Interviewer: A tyrosine sits in a loop of our target, within reach of both CDR1 and CDR3 of a nanobody. The target is an iron-only hydrogenase system regulator from an Actinomycetota bacterium, possibly just one domain of it.

Its sequence is: MTSKSHLTARALVLASGPDNPAAAEVVSKTLSQFVYELIELQRIDLGGRTIIALLIAHDPAHFEAIRLDLEKMGPETNLDIAILEIED

The nanobody starts as: QVQLQESGGGLVQAGGSLRLSCAASGSTSGINQMGWYRQAPGKLRELVAAIARSGNTAYADSVKGRFTISRDNAKNTVYLQMNSLKAEDTAVYYCNAERNIDLEQTTYWGQGTQVTVSS

Co-folded model of the target and the binder:
Amino acid sequence: MTSKSHLTARALVLASGPDNPAAAEVVSKTLSQFVYELIELQRIDLGGRTIIALLIAHDPAHFEAIRLDLEKMGPETNLDIAILEIED
Amino acid sequence: QVQLQESGGGLVQAGGSLRLSCAASGSTSGINQMGWYRQAPGKLRELVAAIARSGNTAYADSVKGRFTISRDNAKNTVYLQMNSLKAEDTAVYYCNAERNIDLEQTTYWGQGTQVTVSS
């Protein structure tokens, strides 16, 4: 079993929008700047919108940078993006 | 398809240093993270260090201050400088690369290189 055990913080990323540009692409590109582990992804397409819930493990010190980068992308991409830190 | 070629392992006395290298080749677009894991006999494979394309790094607590991960993006190569080696650092070290395109993730592993620290 492979573990990234030293990524000890968890966060839930929520994104939704009409996919112009695609939510998965925006979130993937933004997160690529950080070391993280993808734990779980759920995607639902309803009514011309994509809804993504993404659970990641990350370095606790990086949460604010991740949050700011994701929140910056919302207005720029016509996506609703939120991030919640999850208790370890 | 991504191939990972590791080098630099070997036998070293406690207190010594080694530098591991791992070069990625093949379809390397979309690799967003590279790193090193290690596995000692009877133990789970554990993260040693990882580095994102941006240069952001993460380290296991047991190696902080002794090991440094770095990368050369032009060569798709990651390096692990291991200083102040201890017997407990003895393990097979595996290079790892993660390719993530639109949240579709593929993980690649090297074949591993043995690091043995003697006293």

How do they meet?

Designer: That tyrosine is Tyr36, numbering straight along each chain rather than by an antibody scheme. CDR1 and CDR2 lie against the target's stretch from Ser32 to Tyr36, while CDR3 reaches a helix and the neighbouring strands. All structures and outcomes here are computed predictions about the interface, not measurements.

Interviewer: The first mutant combines D102H and L103V in CDR3. Asp102 rests on the target's Ala24 and Glu25, with a backbone hydrogen bond to Ser28, and Leu103 contacts Ala24, Val27, Ser28, Leu41, Ile52 and Leu54. How does the pair alter recognition?

Designer: Predicted recognition worsens sharply, and no reliable binding arrangement emerges. Histidine removes a negative charge near Glu25 but adds a ring, while valine has less reach into the hydrophobic pocket. Either change could be responsible.

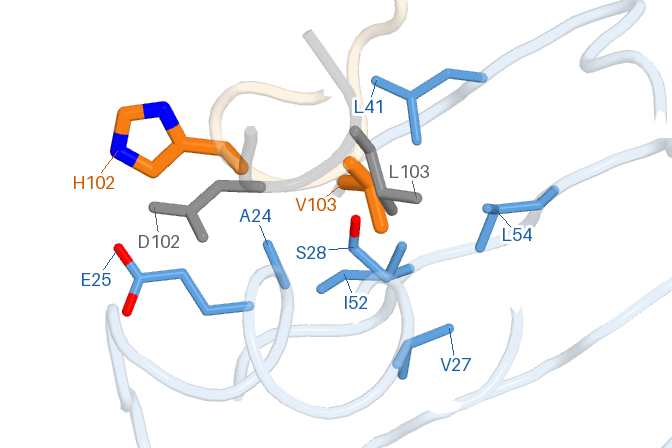
D102H and L103V near the target's Ala24, Glu25, Val27 and Leu41, with old side chains gray, new ones orange and target residues blue. Each close-up shows one of several predicted models, with close polar atoms joined by dashes; the text goes by what most predictions agree on, which may be fewer bonds.

Interviewer: Is D102P, at that same contact with the target's helix, an upgrade over the starting design?

Designer: No, it's a large predicted downgrade, with no dependable placement on the target. Proline restricts the backbone and has no amide hydrogen, so it may disrupt the loop's shape or its bond to Ser28.

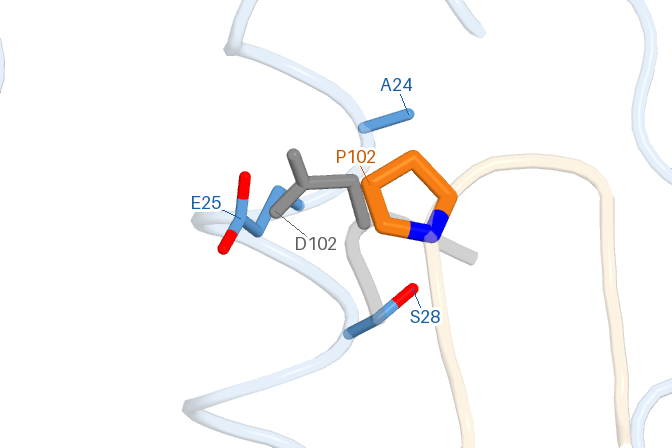
D102P beside the target's Ala24, Glu25 and Ser28.

Interviewer: In CDR2, Ser54 lies against the target's Gln33 and hydrogen-bonds to its backbone. Is S54N predicted to be the better binder?

Designer: No, it's predicted far worse, and the docking becomes uncertain. Asparagine can also make hydrogen bonds, but it may be too large to sit where the small hydroxyl does. The starting design remains the running best.

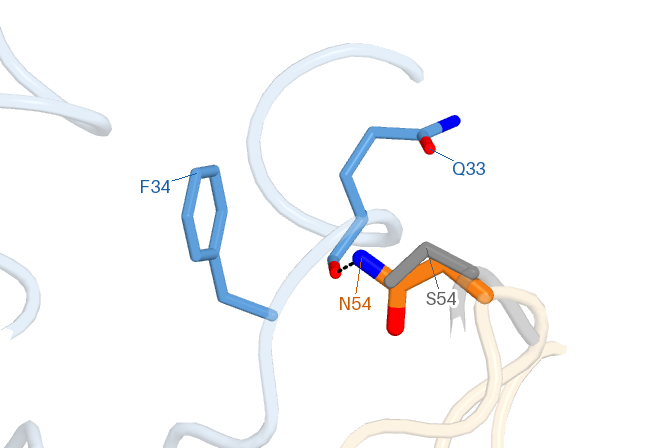
S54N beside the target's Gln33 and Phe34.

Interviewer: Asn100 in CDR3 hydrogen-bonds to the target's Ser28 and Tyr36. What does N100D do to recognition?

Designer: Predicted recognition improves, making this the running best. Aspartate keeps both bonds, and the binder's Gln105 gains one to Tyr36. A carboxylate is a strong acceptor for serine and tyrosine hydroxyls, which probably suits this spot.

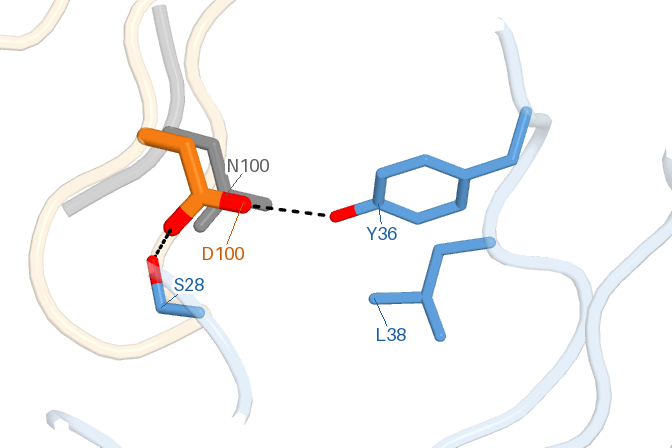
N100D with the target's Ser28, Tyr36 and Leu38.

Interviewer: With Asp100 in place, Leu103 sits among the target's Ala24, Val27, Ser28, Leu41 and Leu54. Is L103A an upgrade?

Designer: No, the prediction is a steep downgrade, without a trustworthy model of the complex. A lone methyl group would leave most of that pocket empty, so the leucine seems to be an anchor.

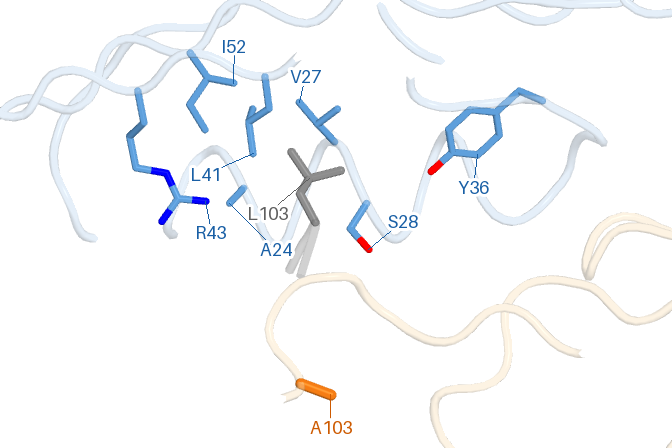
L103A, laid onto the earlier design's pose, with the target's Ala24, Val27, Leu41 and Ile52.

Interviewer: And L103F, which puts an aromatic ring in the same pocket? Is that mutant the better binder?

Designer: No, it's predicted much worse, and its position on the target is unresolved. Phenylalanine is hydrophobic too, but its broad, rigid ring may not fit a space that takes a branched leucine.

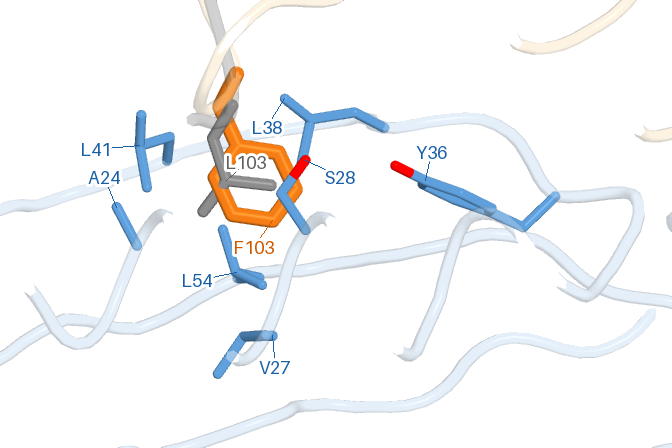
L103F near the target's Val27, Tyr36, Leu41 and Leu54.

Interviewer: R53I and N56I come together in CDR2. Arg53 only grazes the target's Ser32, and Asn56 rests on Phe34. How does recognition respond?

Designer: It improves in the prediction, and both changes join the running best. Ile53 brushes Ser32 and Gln33, Ile56 stays on Phe34, and the binder's Asn32 gains a hydrogen bond to the target's Ser32. A nonpolar side chain plausibly suits the phenyl ring better than an amide does, but the credit belongs to the pair.

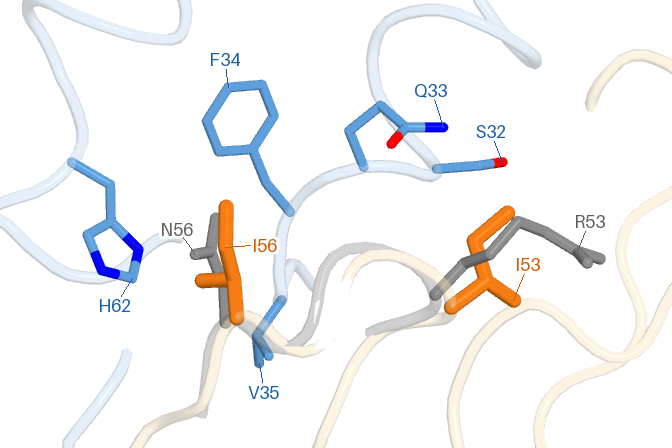
R53I and N56I along the target's Ser32, Gln33 and Phe34.

Interviewer: On this new background, Leu103 holds the same pocket. Is L103F an upgrade here?

Designer: No, it's a big computed downgrade. The ring keeps Ala24, Val27, Ser28 and Leu54 but trades Leu41 for Leu31 and Leu38. Meanwhile, the binder's Asp100 loses its bond to Ser28, and Gln105 its bond to Tyr36. Making room for the ring apparently displaces the neighbouring parts of CDR3.

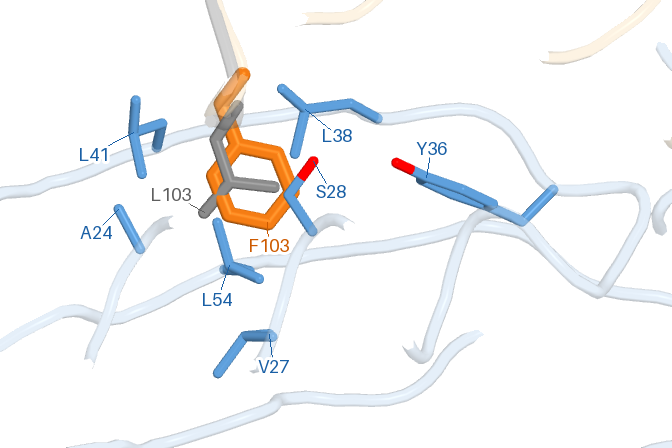
L103F among the target's Val27, Ser28, Leu38 and Leu54.

Interviewer: Glu98 in CDR3 has no consistent contact with the target. Is E98I expected to bind better?

Designer: Yes, it's predicted better and becomes the running best. Ile98 makes no lasting contact either, but the binder's framework engages the target's Lys4: Arg45 and Leu47 form backbone-to-backbone hydrogen bonds with it, and Glu46 lies against it. The effect looks indirect, and the contacts don't show how it arises.

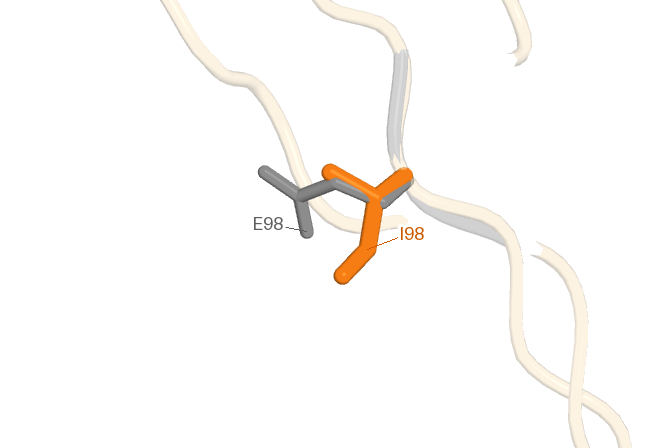
E98I, with no target residue close enough to be drawn.

Interviewer: With Ile98 added, Leu103 still sits between the target's helix and strands. How does L103F affect recognition now?

Designer: Predicted recognition falls a long way, with no convincing bound arrangement. The same result across these backgrounds suggests a local mismatch that gains elsewhere don't offset.

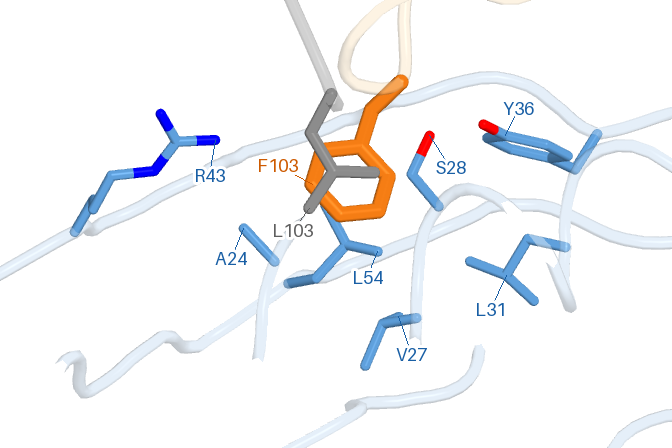
L103F near the target's Val27, Leu31, Tyr36 and Leu54.

Interviewer: Ala58 in CDR2 touches the target's Val35. Is A58S an upgrade over the running best?

Designer: Yes, it's a predicted upgrade, and it carries forward. Serine keeps Val35, presses against Asp59, and hydrogen-bonds to both His6 and Asp59. The backbone of the binder's Ala60 also gains a bond to His6. The hydroxyl seems to reach polar partners that alanine cannot use, at little cost in size.

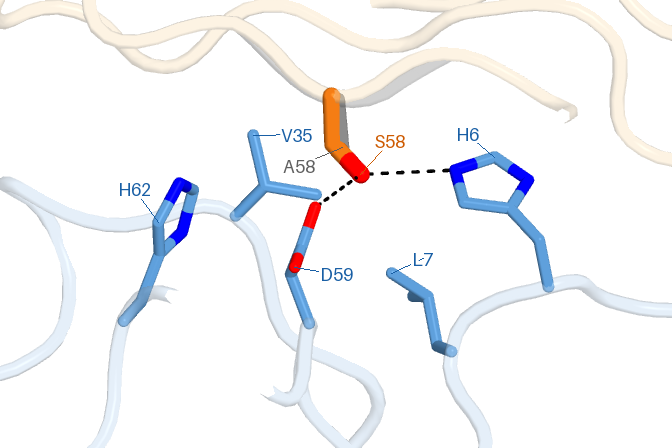
A58S with the target's His6, Val35 and Asp59.

Interviewer: L103Y offers a ring with a hydroxyl in place of the leucine contacting the target's Val27, Leu41 and Leu54. Is it the better binder?

Designer: No, it's predicted worse. Tyrosine leaves those residues, lies on Ala24 and Glu25, and hydrogen-bonds to the backbone of Pro21. The binder's Asp102 loses its own contacts with Ala24 and Glu25. The new bond probably cannot repay the vacated pocket.

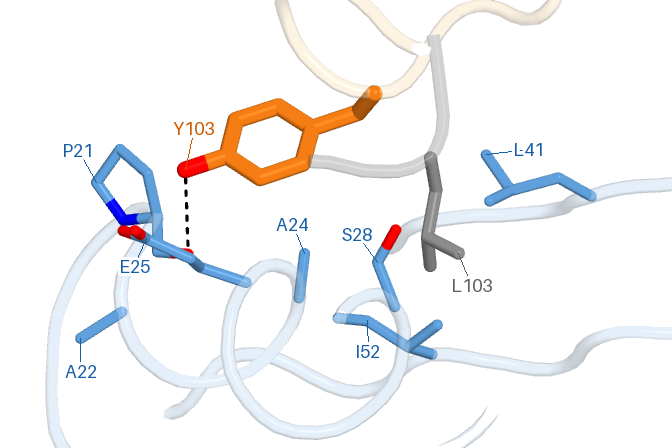
L103Y near the target's Pro21, Ala24 and Glu25.

Interviewer: In CDR1, Asn32 touches and hydrogen-bonds to the target's Ser32. How does N32E alter recognition?

Designer: Predicted recognition is essentially unchanged, so Asn32 stays. Glutamate keeps the contact but drops the hydrogen bond, which suggests that bond contributes little.

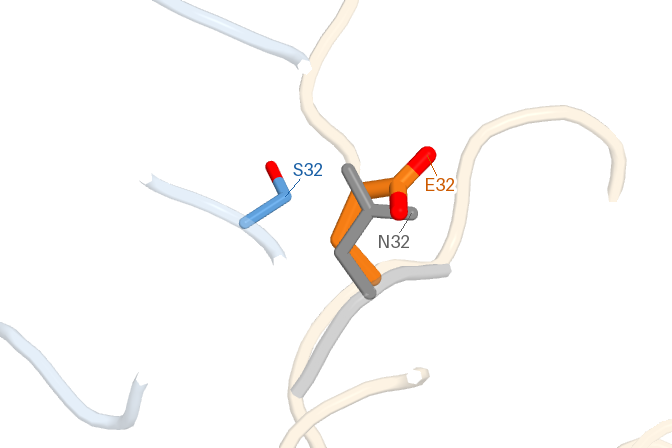
N32E beside the target's Ser32.

Interviewer: The binder's Ala52, in CDR2, lies on the target's Phe34. Is A52S an upgrade?

Designer: No, it's a sideways move in the prediction, and alanine stays. Serine keeps Phe34, touches Gln33 and hydrogen-bonds to its backbone. The bond may merely repay the cost of taking a hydroxyl out of water.

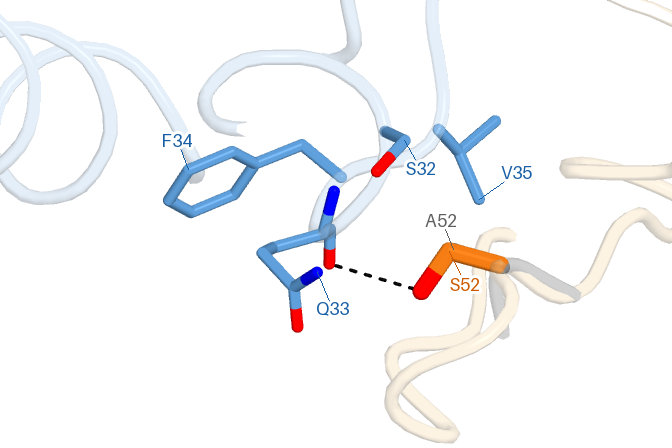
A52S with the target's Gln33, Phe34 and Val35.

Interviewer: N32H replaces the asparagine bonded to the target's Ser32 with a ring. Does it make the better binder?

Designer: No, it's predicted comparable and isn't kept. Histidine bonds to the backbone of Ser32 and touches both Ser32 and Tyr36. With glutamate also tolerated, this position appears flexible among polar side chains.

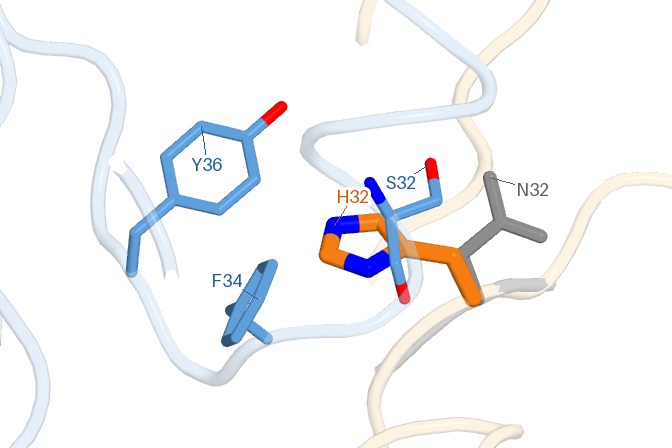
N32H near the target's Ser32, Phe34 and Tyr36.

Interviewer: A52H is paired with D102E. Ala52 contacts the target's Phe34, and Asp102 contacts Ala24 and Glu25. What happens to recognition?

Designer: It deteriorates badly in the prediction, leaving no credible docked structure. Histidine may crowd a space that accepts alanine or serine, and glutamate may bring its charge closer to Glu25. This mutant can't separate those possibilities.

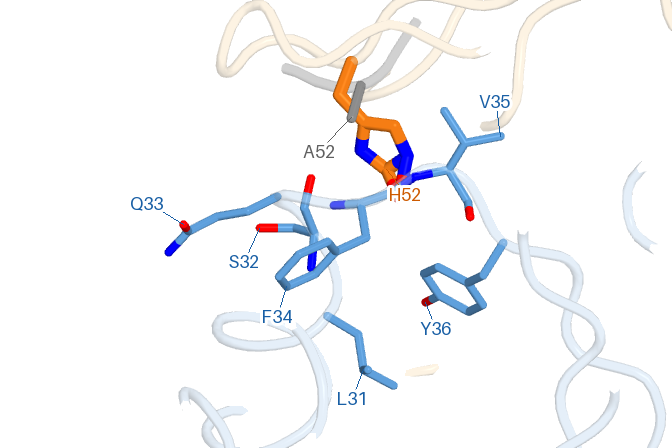
A52H beside the target's Gln33, Phe34 and Val35.

Interviewer: Asp100 hydrogen-bonds to the target's Ser28 and Tyr36. Is D100W an upgrade?

Designer: No, it's a predicted downgrade. Tryptophan leans on both residues but bonds to neither. The binder's Asp102 also loses Ala24 and Glu25, and Leu103 loses Val27, so the bulk probably pushes CDR3 away from the helix.

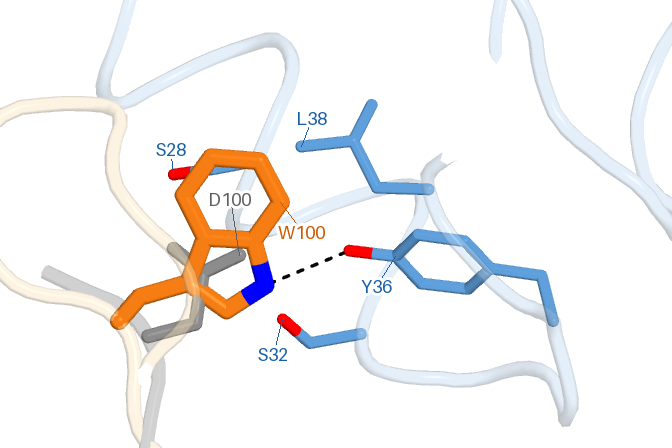
D100W with the target's Ser28, Ser32 and Tyr36.

Interviewer: Ile51 in CDR2 only skims the target's Val35. Is I51V expected to be the better binder?

Designer: No, it's predicted about equal, so isoleucine stays. Valine makes the same faint contact, and the missing carbon seems to matter little here.

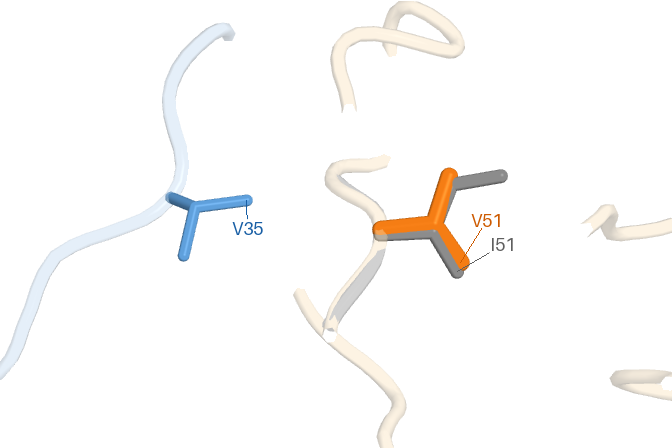
I51V near the target's Val35.

Interviewer: D102G removes the side chain resting on the target's Ala24 and Glu25. How does that alter recognition?

Designer: Predicted recognition holds about level, and Asp102 is retained. Glycine makes only light contact with Ala24, Glu25 and Ser28. The aspartate side chain thus seems dispensable, which suggests that proline's problem is its effect on the backbone.

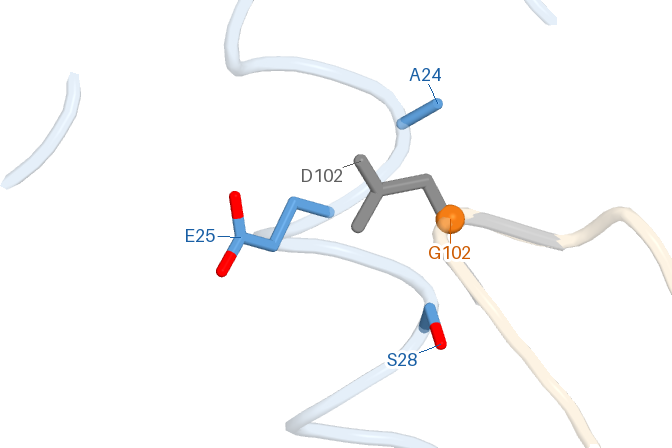
D102G with the target's Ala24, Glu25 and Ser28.

Interviewer: Which design comes out best overall?

Designer: The one carrying R53I, N56I, A58S, E98I and N100D. It's predicted to bind far better than the start, with a confidently modelled interface.

Its sequence is: QVQLQESGGGLVQAGGSLRLSCAASGSTSGINQMGWYRQAPGKLRELVAAIAISGITSYADSVKGRFTISRDNAKNTVYLQMNSLKAEDTAVYYCNAIRDIDLEQTTYWGQGTQVTVSS

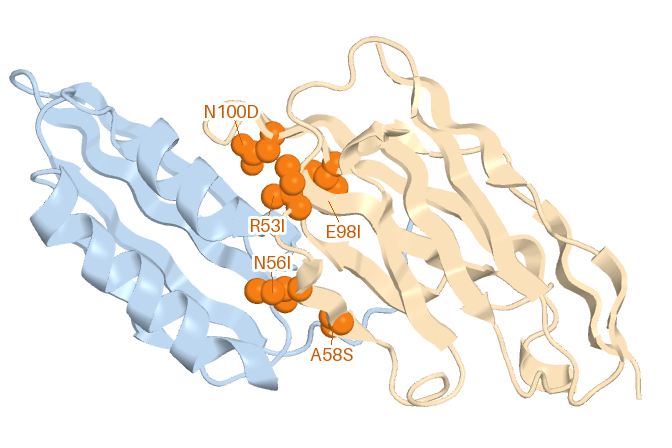
The whole final complex, with the target pale blue, the binder pale orange and the side chains that differ from the start as orange spheres.

Interviewer: So what does this target want from a binder?

Designer: In CDR3, the predictions favor leucine at 103, filling the pocket around the target's Val27, Leu41 and Leu54, and aspartate at 100, accepting hydrogen bonds from Ser28 and Tyr36. The binder's Gln105 bonds to that tyrosine's residue from nearby, as does its Gln33 through the backbone of Tyr36.

In CDR2, they favor a small residue at 52 against the target's Phe34, serine at 54 for the backbone of Gln33, and serine at 58 for His6 and Asp59. Isoleucines at 53 and 56 are favored as a pair. Isoleucine at 98 seems to help indirectly, accompanied by framework bonds to the target's Lys4. Binder positions 32 and 51 tolerate the alternatives tried, and 102 accepts glycine.

The predictions argue against alanine or an aromatic ring at 103, tryptophan at 100, proline at 102 and asparagine at 54, as well as the combinations D102H with L103V and A52H with D102E. Throughout, they favor compact side chains that fit their space without disturbing neighbouring contacts.